Designing a minibinder against NsrR

The binder covers a largely helical surface of NsrR, an HTH-type transcriptional repressor from Bacteroidota. This surface brings together both ends of the target chain, with hydrophobic side chains bordered by charged ones.

Target sequence: MFSKTCEYAIRALIFIAQKSKDGSRIGIKDISSGIDSPEYFIAKILQDLSRKGFVQSAKGPNGGFYMDDANLEQSVADIVREIDGDKLFSGCGLGLKECSEDHPCPIHNDFKHIRQEIKTMLEESRIQLFVENLDLKLTFLKQ

Starting binder, 64 residues: MSESEREFYLKRAEIAVKLAKKLGLDTKELEEFLKEAKENPKDTKAAAYAAFFMFLLALFRSSG

The predicted pose of the binder on its target:
Amino acid sequence: MFSKTCEYAIRALIFIAQKSKDGSRIGIKDISSGIDSPEYFIAKILQDLSRKGFVQSAKGPNGGFYMDDANLEQSVADIVREIDGDKLFSGCGLGLKECSEDHPCPIHNDFKHIRQEIKTMLEESRIQLFVENLDLKLTFLKQ
Amino acid sequence: MSESEREFYLKRAEIAVKLAKKLGLDTKELEEFLKEAKENPKDTKAAAYAAFFMFLLALFRSSG
Repeated sequence: MFSKTCEYAIRALIFIAQKSKDGSRIGIKDISSGIDSPEYFIAKILQDLSRKGFVQSAKGPNGGFYMDDANLEQSVADIVREIDGDKLFSGCGLGLKECSEDHPCPIHNDFKHIRQEIKTMLEESRIQLFVENLDLKLTFLKQ
Repeated sequence: MSESEREFYLKRAEIAVKLAKKLGLDTKELEEFLKEAKENPKDTKAAAYAAFFMFLLALFRSSG
């Protein structure tokens, strides 16, 4: 389905966006704690995303990560394409780990339509909309 | 929030539950948030997005 890199990237970006709303810059240690990820893992992800323009970083004693307006307008689908490529959206399927010849899932014959519905939902899901609607539900990021 | 906006967010949450069921994913938390969204008009948007986010997490975790 999706890579662990992609999952942690999306969780980290939402966390950063929520925590940086007041102009704060969020450090790796706080992000790691906030989403329950090893520091080295999330640091590599965020360094790559920052280089590609998906998140901003600032140096210095008040430095860290934050998201500007252009970053907030990016969709979850944009992030998935950058990390996992287009194969999920245009390839043979969602790559469900338990869906095989030995364990056919209930959606095997309907996979094309389900893929399109998921693609549409991901394309419509701007980072800003999660920030606006999940302020009281930050615990989801640790699960 | 207008009735058309409420319908929009509820529809997204209902689609997420439907897809989760078709994919064989755990829908317990998604259905709890969908119920919250239907029963609490002031919280409809937030609860519907919580259900949708739980769906995304379930998808991410089903791959590994």

The binder's third helix supplies most of the starting contacts, assisted by the first. Every structure and binding outcome here comes from computation, and none has been measured. Each mutant is compared with the parent sequence, meaning the best design up to that point.

Problem: Can L57M/F60M/G64Q out-bind the parent sequence?

Solution: Yes, it is predicted to. Binder Met57 keeps leucine's contact with target Arg11, and Met60 keeps phenylalanine's with target Phe2, Glu7 and Ile10. Where glycine made no steady contact, Gln64 hydrogen-bonds to target Glu7 and the Ser3 backbone. That anchor may help, although no substitution is isolated. This mutant becomes the parent sequence.

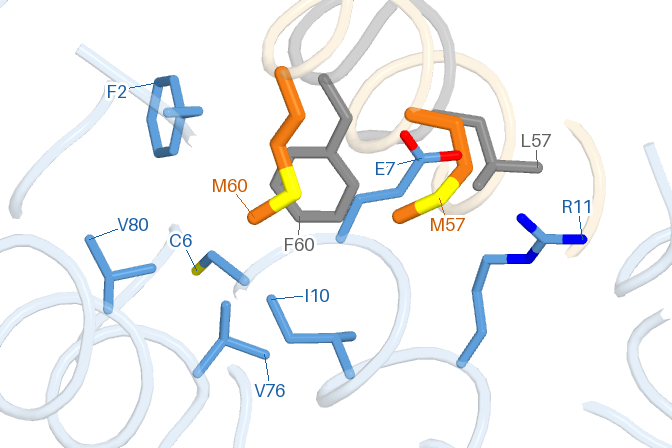
F60M and L57M near target Phe2, Glu7, Ile10 and Arg11, with old side chains gray, new ones orange and target residues blue. Only one of the repeated predictions is pictured each time, with dashes for its possible hydrogen bonds; the text goes by what most predictions agree on, which may be fewer bonds.

Problem: Categorise L23H/L56V/S63R: affinity-enhancing, affinity-reducing or affinity-neutral.

Solution: Strongly affinity-reducing, by prediction. In the parent, Leu23 rests against target Ile114, Leu56 grazes target Leu122 and Phe130, and Ser63 hydrogen-bonds to the target Phe2 backbone. The mutant has no reliable pose, so the cause is unresolved. The parent sequence stays.

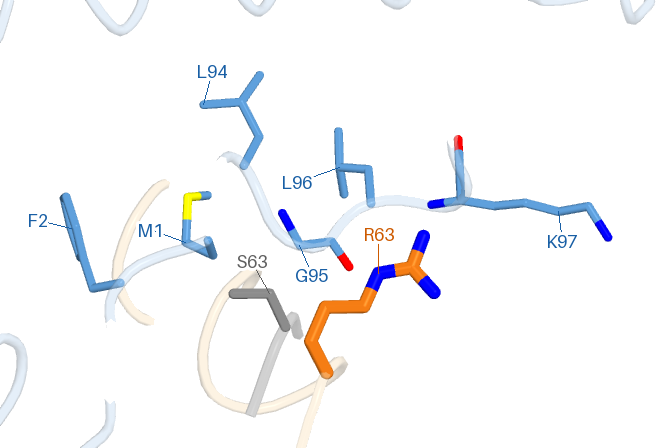
S63R beside target Met1 and Phe2.

Problem: Predict the consequence of L19F/A50G for target engagement.

Solution: Probably much weaker engagement, with no trustworthy pose. Binder Leu19 in helix 1 lies against target Glu117, while Ala50 only brushes target Leu134. A ring might crowd the first site, or glycine might loosen helix 3. Neither is kept.

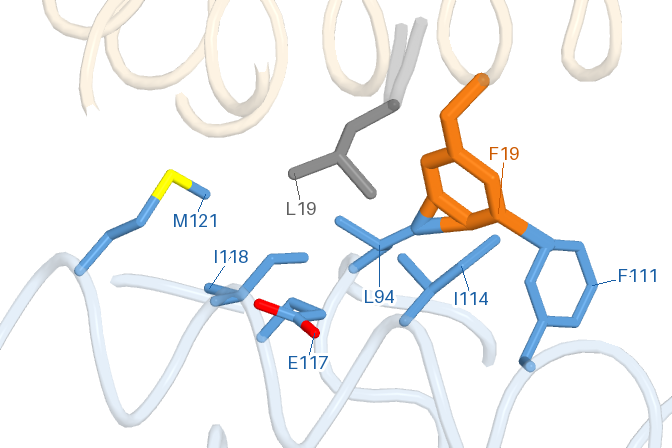
L19F near target Ile114, Glu117, Ile118 and Met121.

Problem: If the parent sequence acquires F52Y/L59I, which way does binding move?

Solution: Downward, most likely. Binder Tyr52 retains phenylalanine's packing and adds hydrogen bonds to target Ser125 and the Met121 backbone. Ile59 keeps target Phe2 but trades Ile118 for Met1. The new bonds may not repay the lost packing or the cost of stripping water from a hydroxyl. The parent sequence stands.

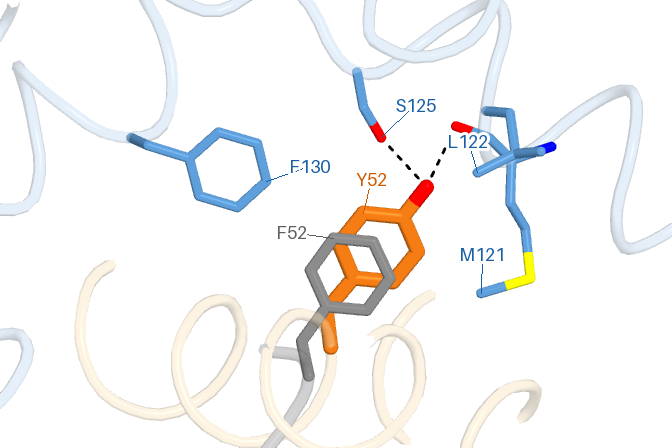
F52Y among target Met121, Leu122, Ser125 and Phe130.

Problem: Can K45S/Y49A/R61K out-bind the parent sequence?

Solution: No, it is predicted to fall far short and is dropped. In the parent, Lys45 hydrogen-bonds to the target Glu132 backbone, Tyr49 lies on target Phe130 and Asn133, and Arg61 forms a salt bridge with target Glu7. Both ends of helix 3 change together, and no dependable pose emerges to apportion blame.

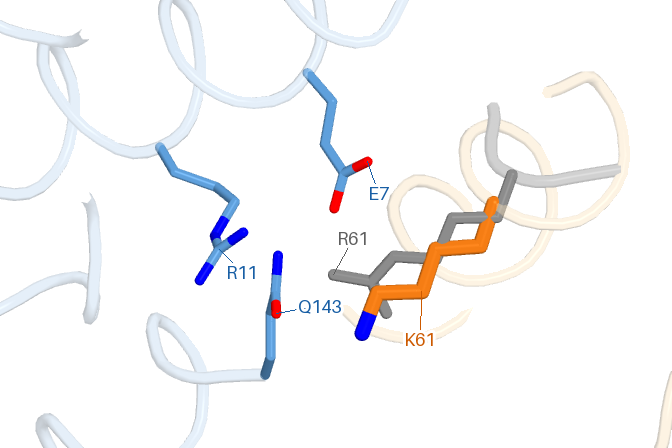
R61K near target Glu7, Arg11 and Gln143.

Problem: Does L59Y enhance affinity, reduce it or leave it alone?

Solution: It reduces predicted affinity and is not kept. Binder Tyr59 preserves leucine's contacts with target Phe2 and Ile118 and adds Leu88. Elsewhere some packing is gained, but binder Tyr9 loses target Asn133 and binder Phe52 loses target Ser125. The contacts give no clear explanation.

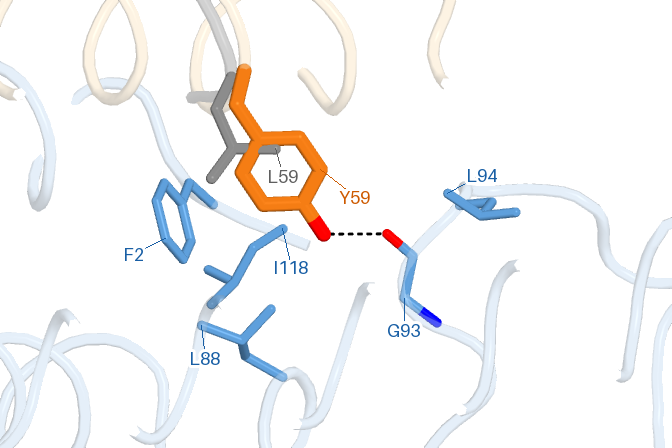
L59Y beside target Phe2, Leu88 and Ile118.

Problem: Predict what F52V does to target engagement.

Solution: Probably stronger engagement. Binder Val52, midway along helix 3, still meets target Met121 and Phe130 but gives up Ser125, and binder Tyr9 loses target Asn133. Lost contacts do not explain a gain, but a compact side chain may let the helix sit more comfortably than a ring does. This is the new parent sequence.

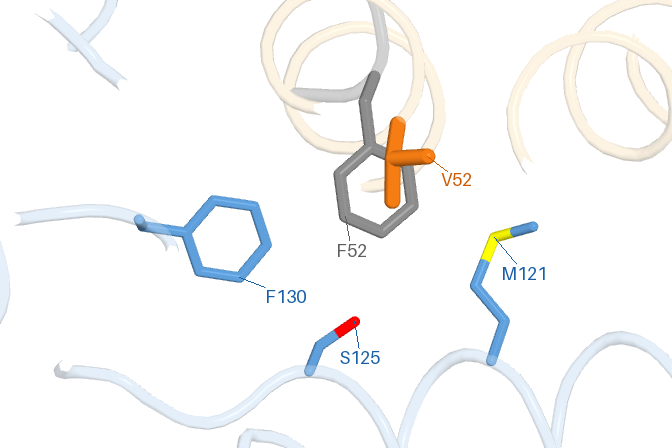
F52V facing target Met121, Ser125 and Phe130.

Problem: Suppose the parent sequence acquires R12N/K18H/M60I. Where does binding go?

Solution: Sharply downward, most likely, and the pose is uncertain. The parent's Arg12 and Lys18 form salt bridges with target Glu124 and Glu117, which shorter, largely neutral residues could hardly maintain. Branched isoleucine might also fit worse than flexible Met60 against target Phe2, Glu7 and Ile10. None is kept.

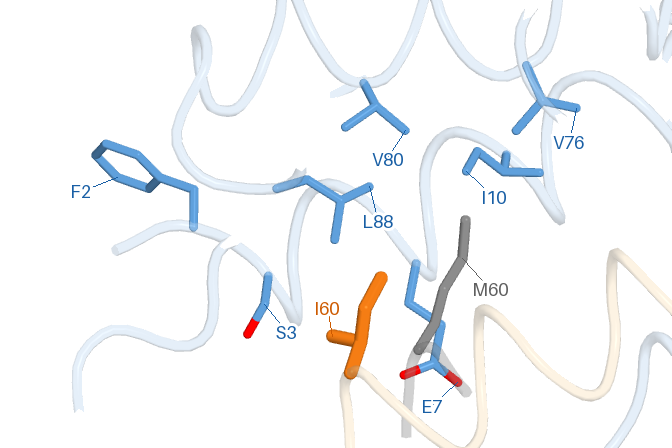
M60I near target Phe2, Glu7 and Ile10.

Problem: Can A16L/K18I/Q64E out-bind the parent sequence?

Solution: No, it falls far short in the model, and the pose shifts. Binder Leu16 loses alanine's faint contact with target Met121, and Ile18 loses the salt bridge to target Glu117. Binder Arg12 moves from target Glu124 to Glu117. Glu64 pairs with target Lys4 but loses glutamine's hydrogen bond to Glu7, perhaps through repulsion. The parent sequence remains.

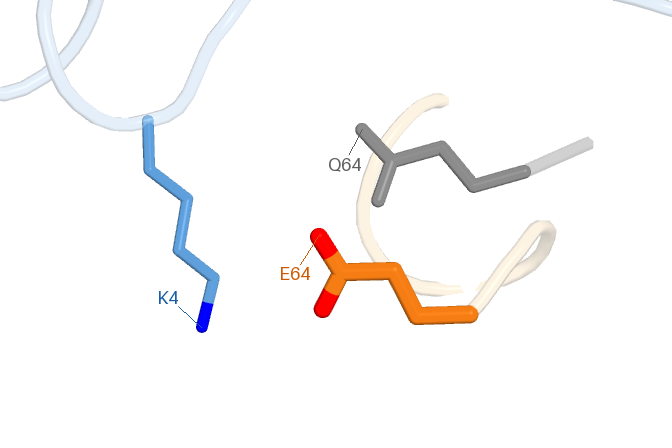
Q64E beside target Lys4, with the old binder overlaid on the new pose.

Problem: Classify F33K/V52L/Q64L by its effect on affinity.

Solution: Affinity-reducing, as computed. Binder Lys33 in helix 2 loses phenylalanine's contact with target Phe140, while Leu52 keeps valine's partners. Leu64 bonds to target Met1 through its backbone, but its side chain cannot replace glutamine's hydrogen bonds to Lys4 and Glu7. Any of the three could contribute, and all are dropped.

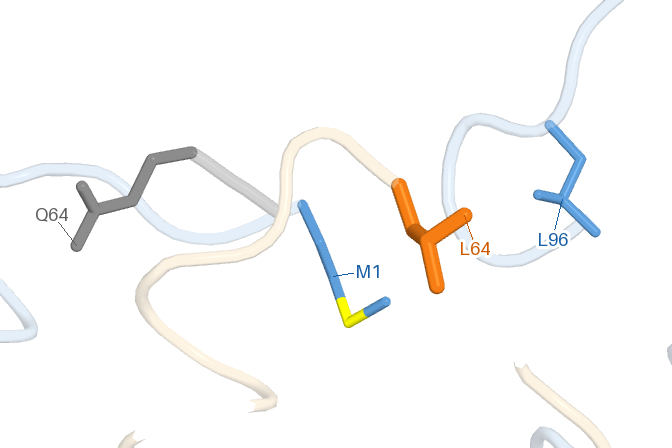
Q64L near target Met1 and Leu96, with the old binder overlaid on the new pose.

Problem: Predict the effect of A46K/L56P on target engagement.

Solution: Probably far weaker engagement, without a credible pose. The parent's Ala46 skims target Asn133, and its Leu56 sits against target Met121 and Phe130. Proline is the likelier culprit because it disrupts a helix's backbone hydrogen bonding, but it is not tried alone. The parent sequence is retained.

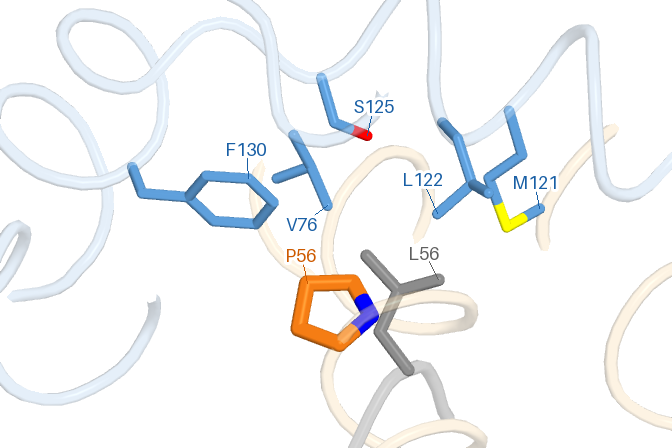
L56P near target Met121, Leu122 and Phe130, with the mutant overlaid on the parent's pose.

Problem: If the parent sequence acquires R61K alone, which way does binding move?

Solution: Steeply downward, most likely. Binder Arg61 forms a salt bridge with target Glu7 and a hydrogen bond to the Gln143 backbone, despite the like charge of target Arg11 nearby. Lys61 merely grazes Gln143. Charge alone seems insufficient: arginine's longer reach and forked head probably let it serve both partners. Arginine stays.

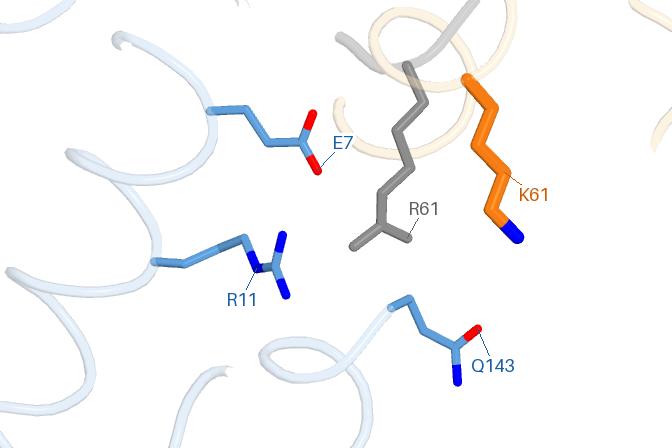
R61K among target Glu7, Arg11 and Gln143.

Problem: Can R12F/A46N/F55L out-bind the parent sequence?

Solution: No, it is expected to bind far less well and is discarded. Phenylalanine cannot reproduce binder Arg12's bonds to target Glu124 and Ser125. The other substitutions alter Ala46, at the edge of target Asn133, and Phe55, against target Met121. With no reliable pose, the explanation remains open.

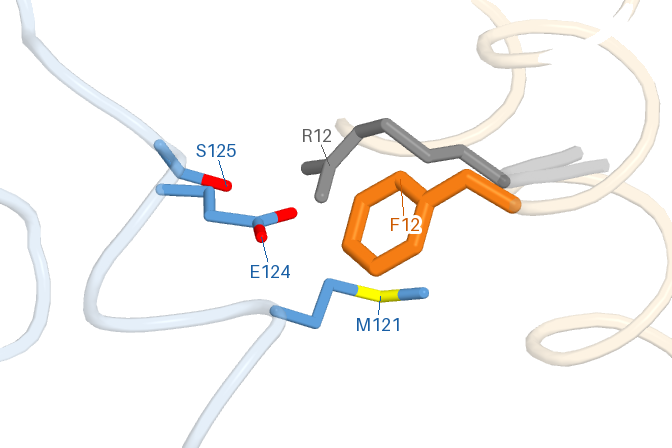
R12F near target Met121, Glu124 and Ser125, with the mutant overlaid on the parent's pose.

Problem: Categorise Y49M/F53Y: affinity-enhancing, affinity-reducing or affinity-neutral.

Solution: Strongly affinity-enhancing, by prediction. Binder Met49 keeps target Leu129 and Phe130 while releasing Asn133. Tyr53 keeps target Ile14, Phe130, Phe140 and Leu141, and exchanges Leu134 for Arg11. Binder Glu36 also gains a salt bridge with target Lys137. Flexible methionine and a polar-tipped ring may seat helix 3 better, though their contributions cannot be separated. This mutant becomes the parent sequence.

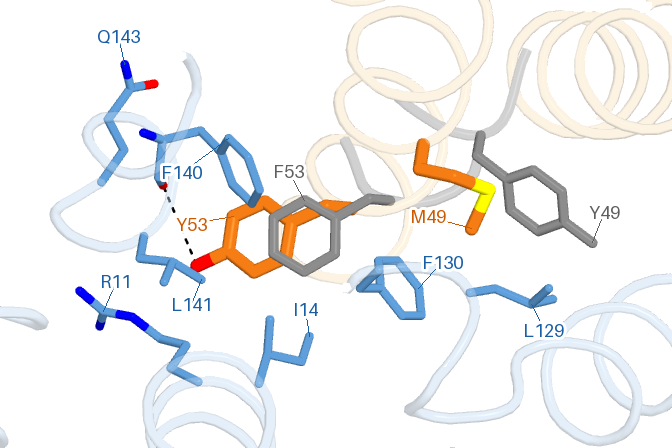
F53Y and Y49M near target Arg11, Ile14, Leu129, Phe130, Phe140 and Leu141.

Problem: Predict the consequence of K45R/A50V for target engagement.

Solution: Probably much weaker engagement. Binder Arg45 lies on target Asn133 in place of lysine's hydrogen bond to the Val131 backbone. Val50 adds target Leu134 to alanine's contact with Phe140, but salt bridges to target Glu117 and Lys137 from binder Lys22 and Glu36 disappear. Extra bulk may nudge the binder out of place. Neither is kept.

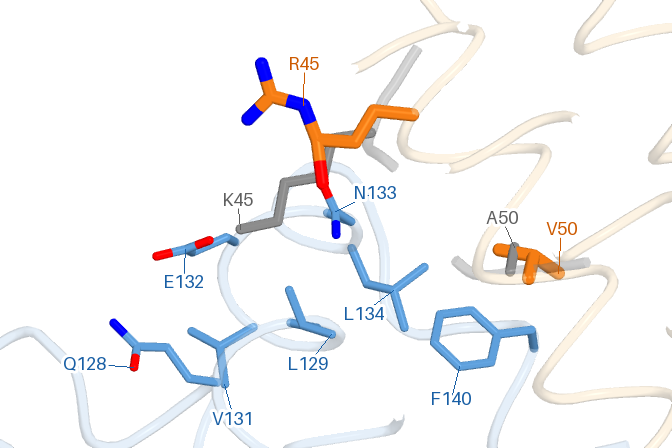
K45R and A50V near target Val131, Asn133, Leu134 and Phe140.

Problem: Suppose the parent sequence acquires K45Y. Where does binding go?

Solution: Far downward, most likely. Binder Tyr45 loses the hydrogen bond to the target Val131 backbone and only skims Leu129. Binder Lys18 also loses its salt bridge with target Glu117. Lysine's slender, amine-tipped chain seems better suited to this target loop, and it stays.

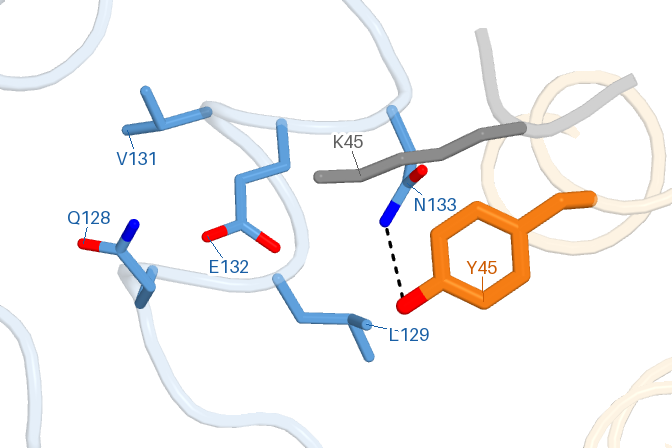
K45Y beside target Leu129, Val131 and Glu132.

Problem: Can S63M out-bind the parent sequence?

Solution: No, the prediction is about a tie. Like serine, binder Met63 hydrogen-bonds to the backbone of target Met1 and Phe2. It also packs against both, but binder Gln64 loses its bond to the target Ser3 backbone. Gain and loss may cancel, and serine is retained.

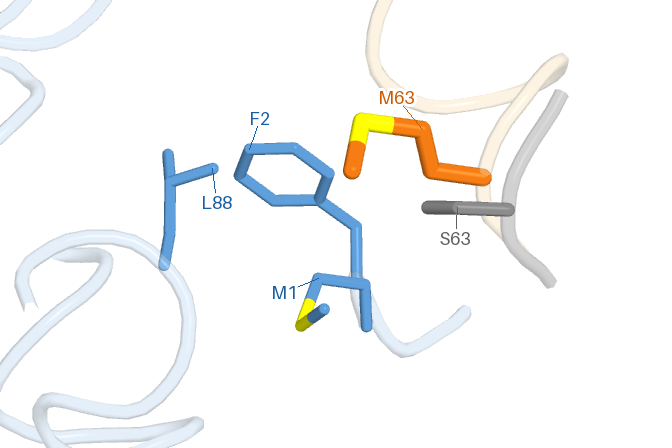
S63M beside target Met1, Phe2 and Leu88.

The best design overall carries Y49M/F52V/F53Y/L57M/F60M/G64Q. It has a confidently modelled interface and is predicted to bind far better than the starting binder.

Final sequence: MSESEREFYLKRAEIAVKLAKKLGLDTKELEEFLKEAKENPKDTKAAAMAAVYMFLMALMRSSQ

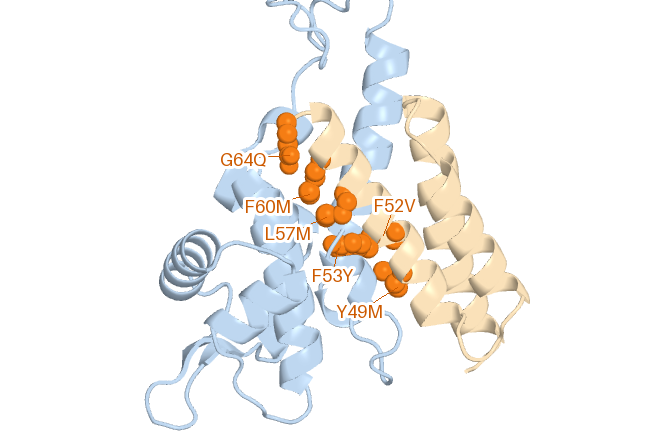
The final complex, with the target pale blue, the binder pale orange and side chains that differ from the start as orange spheres.

For this target, the predictions favor a helix with a well-fitted, mostly nonpolar face. Compact Val52 meets target Phe130, and Leu59 spans target Phe2 and Ile118. Binder Met49 with Tyr53 covers the patch around target Phe130 and Phe140, while Met57 and Met60 lie along the target's first helix; these are supported only in combination.

Polar anchors complete the interface. The clearest preferences are binder Lys45, bonding to the target Val131 backbone, and Arg61, bridging target Glu7 and Gln143. Less directly, the predictions favor positive binder residues at 12 and 18 opposite target Glu124 and Glu117, and glutamine at 64 beside target Lys4 and Glu7.

They argue against aromatic rings at binder positions 45 and 52, tyrosine at 59, lysine at 61 and, more tentatively, proline or glycine within helix 3. Added contacts alone do not ensure better predicted binding.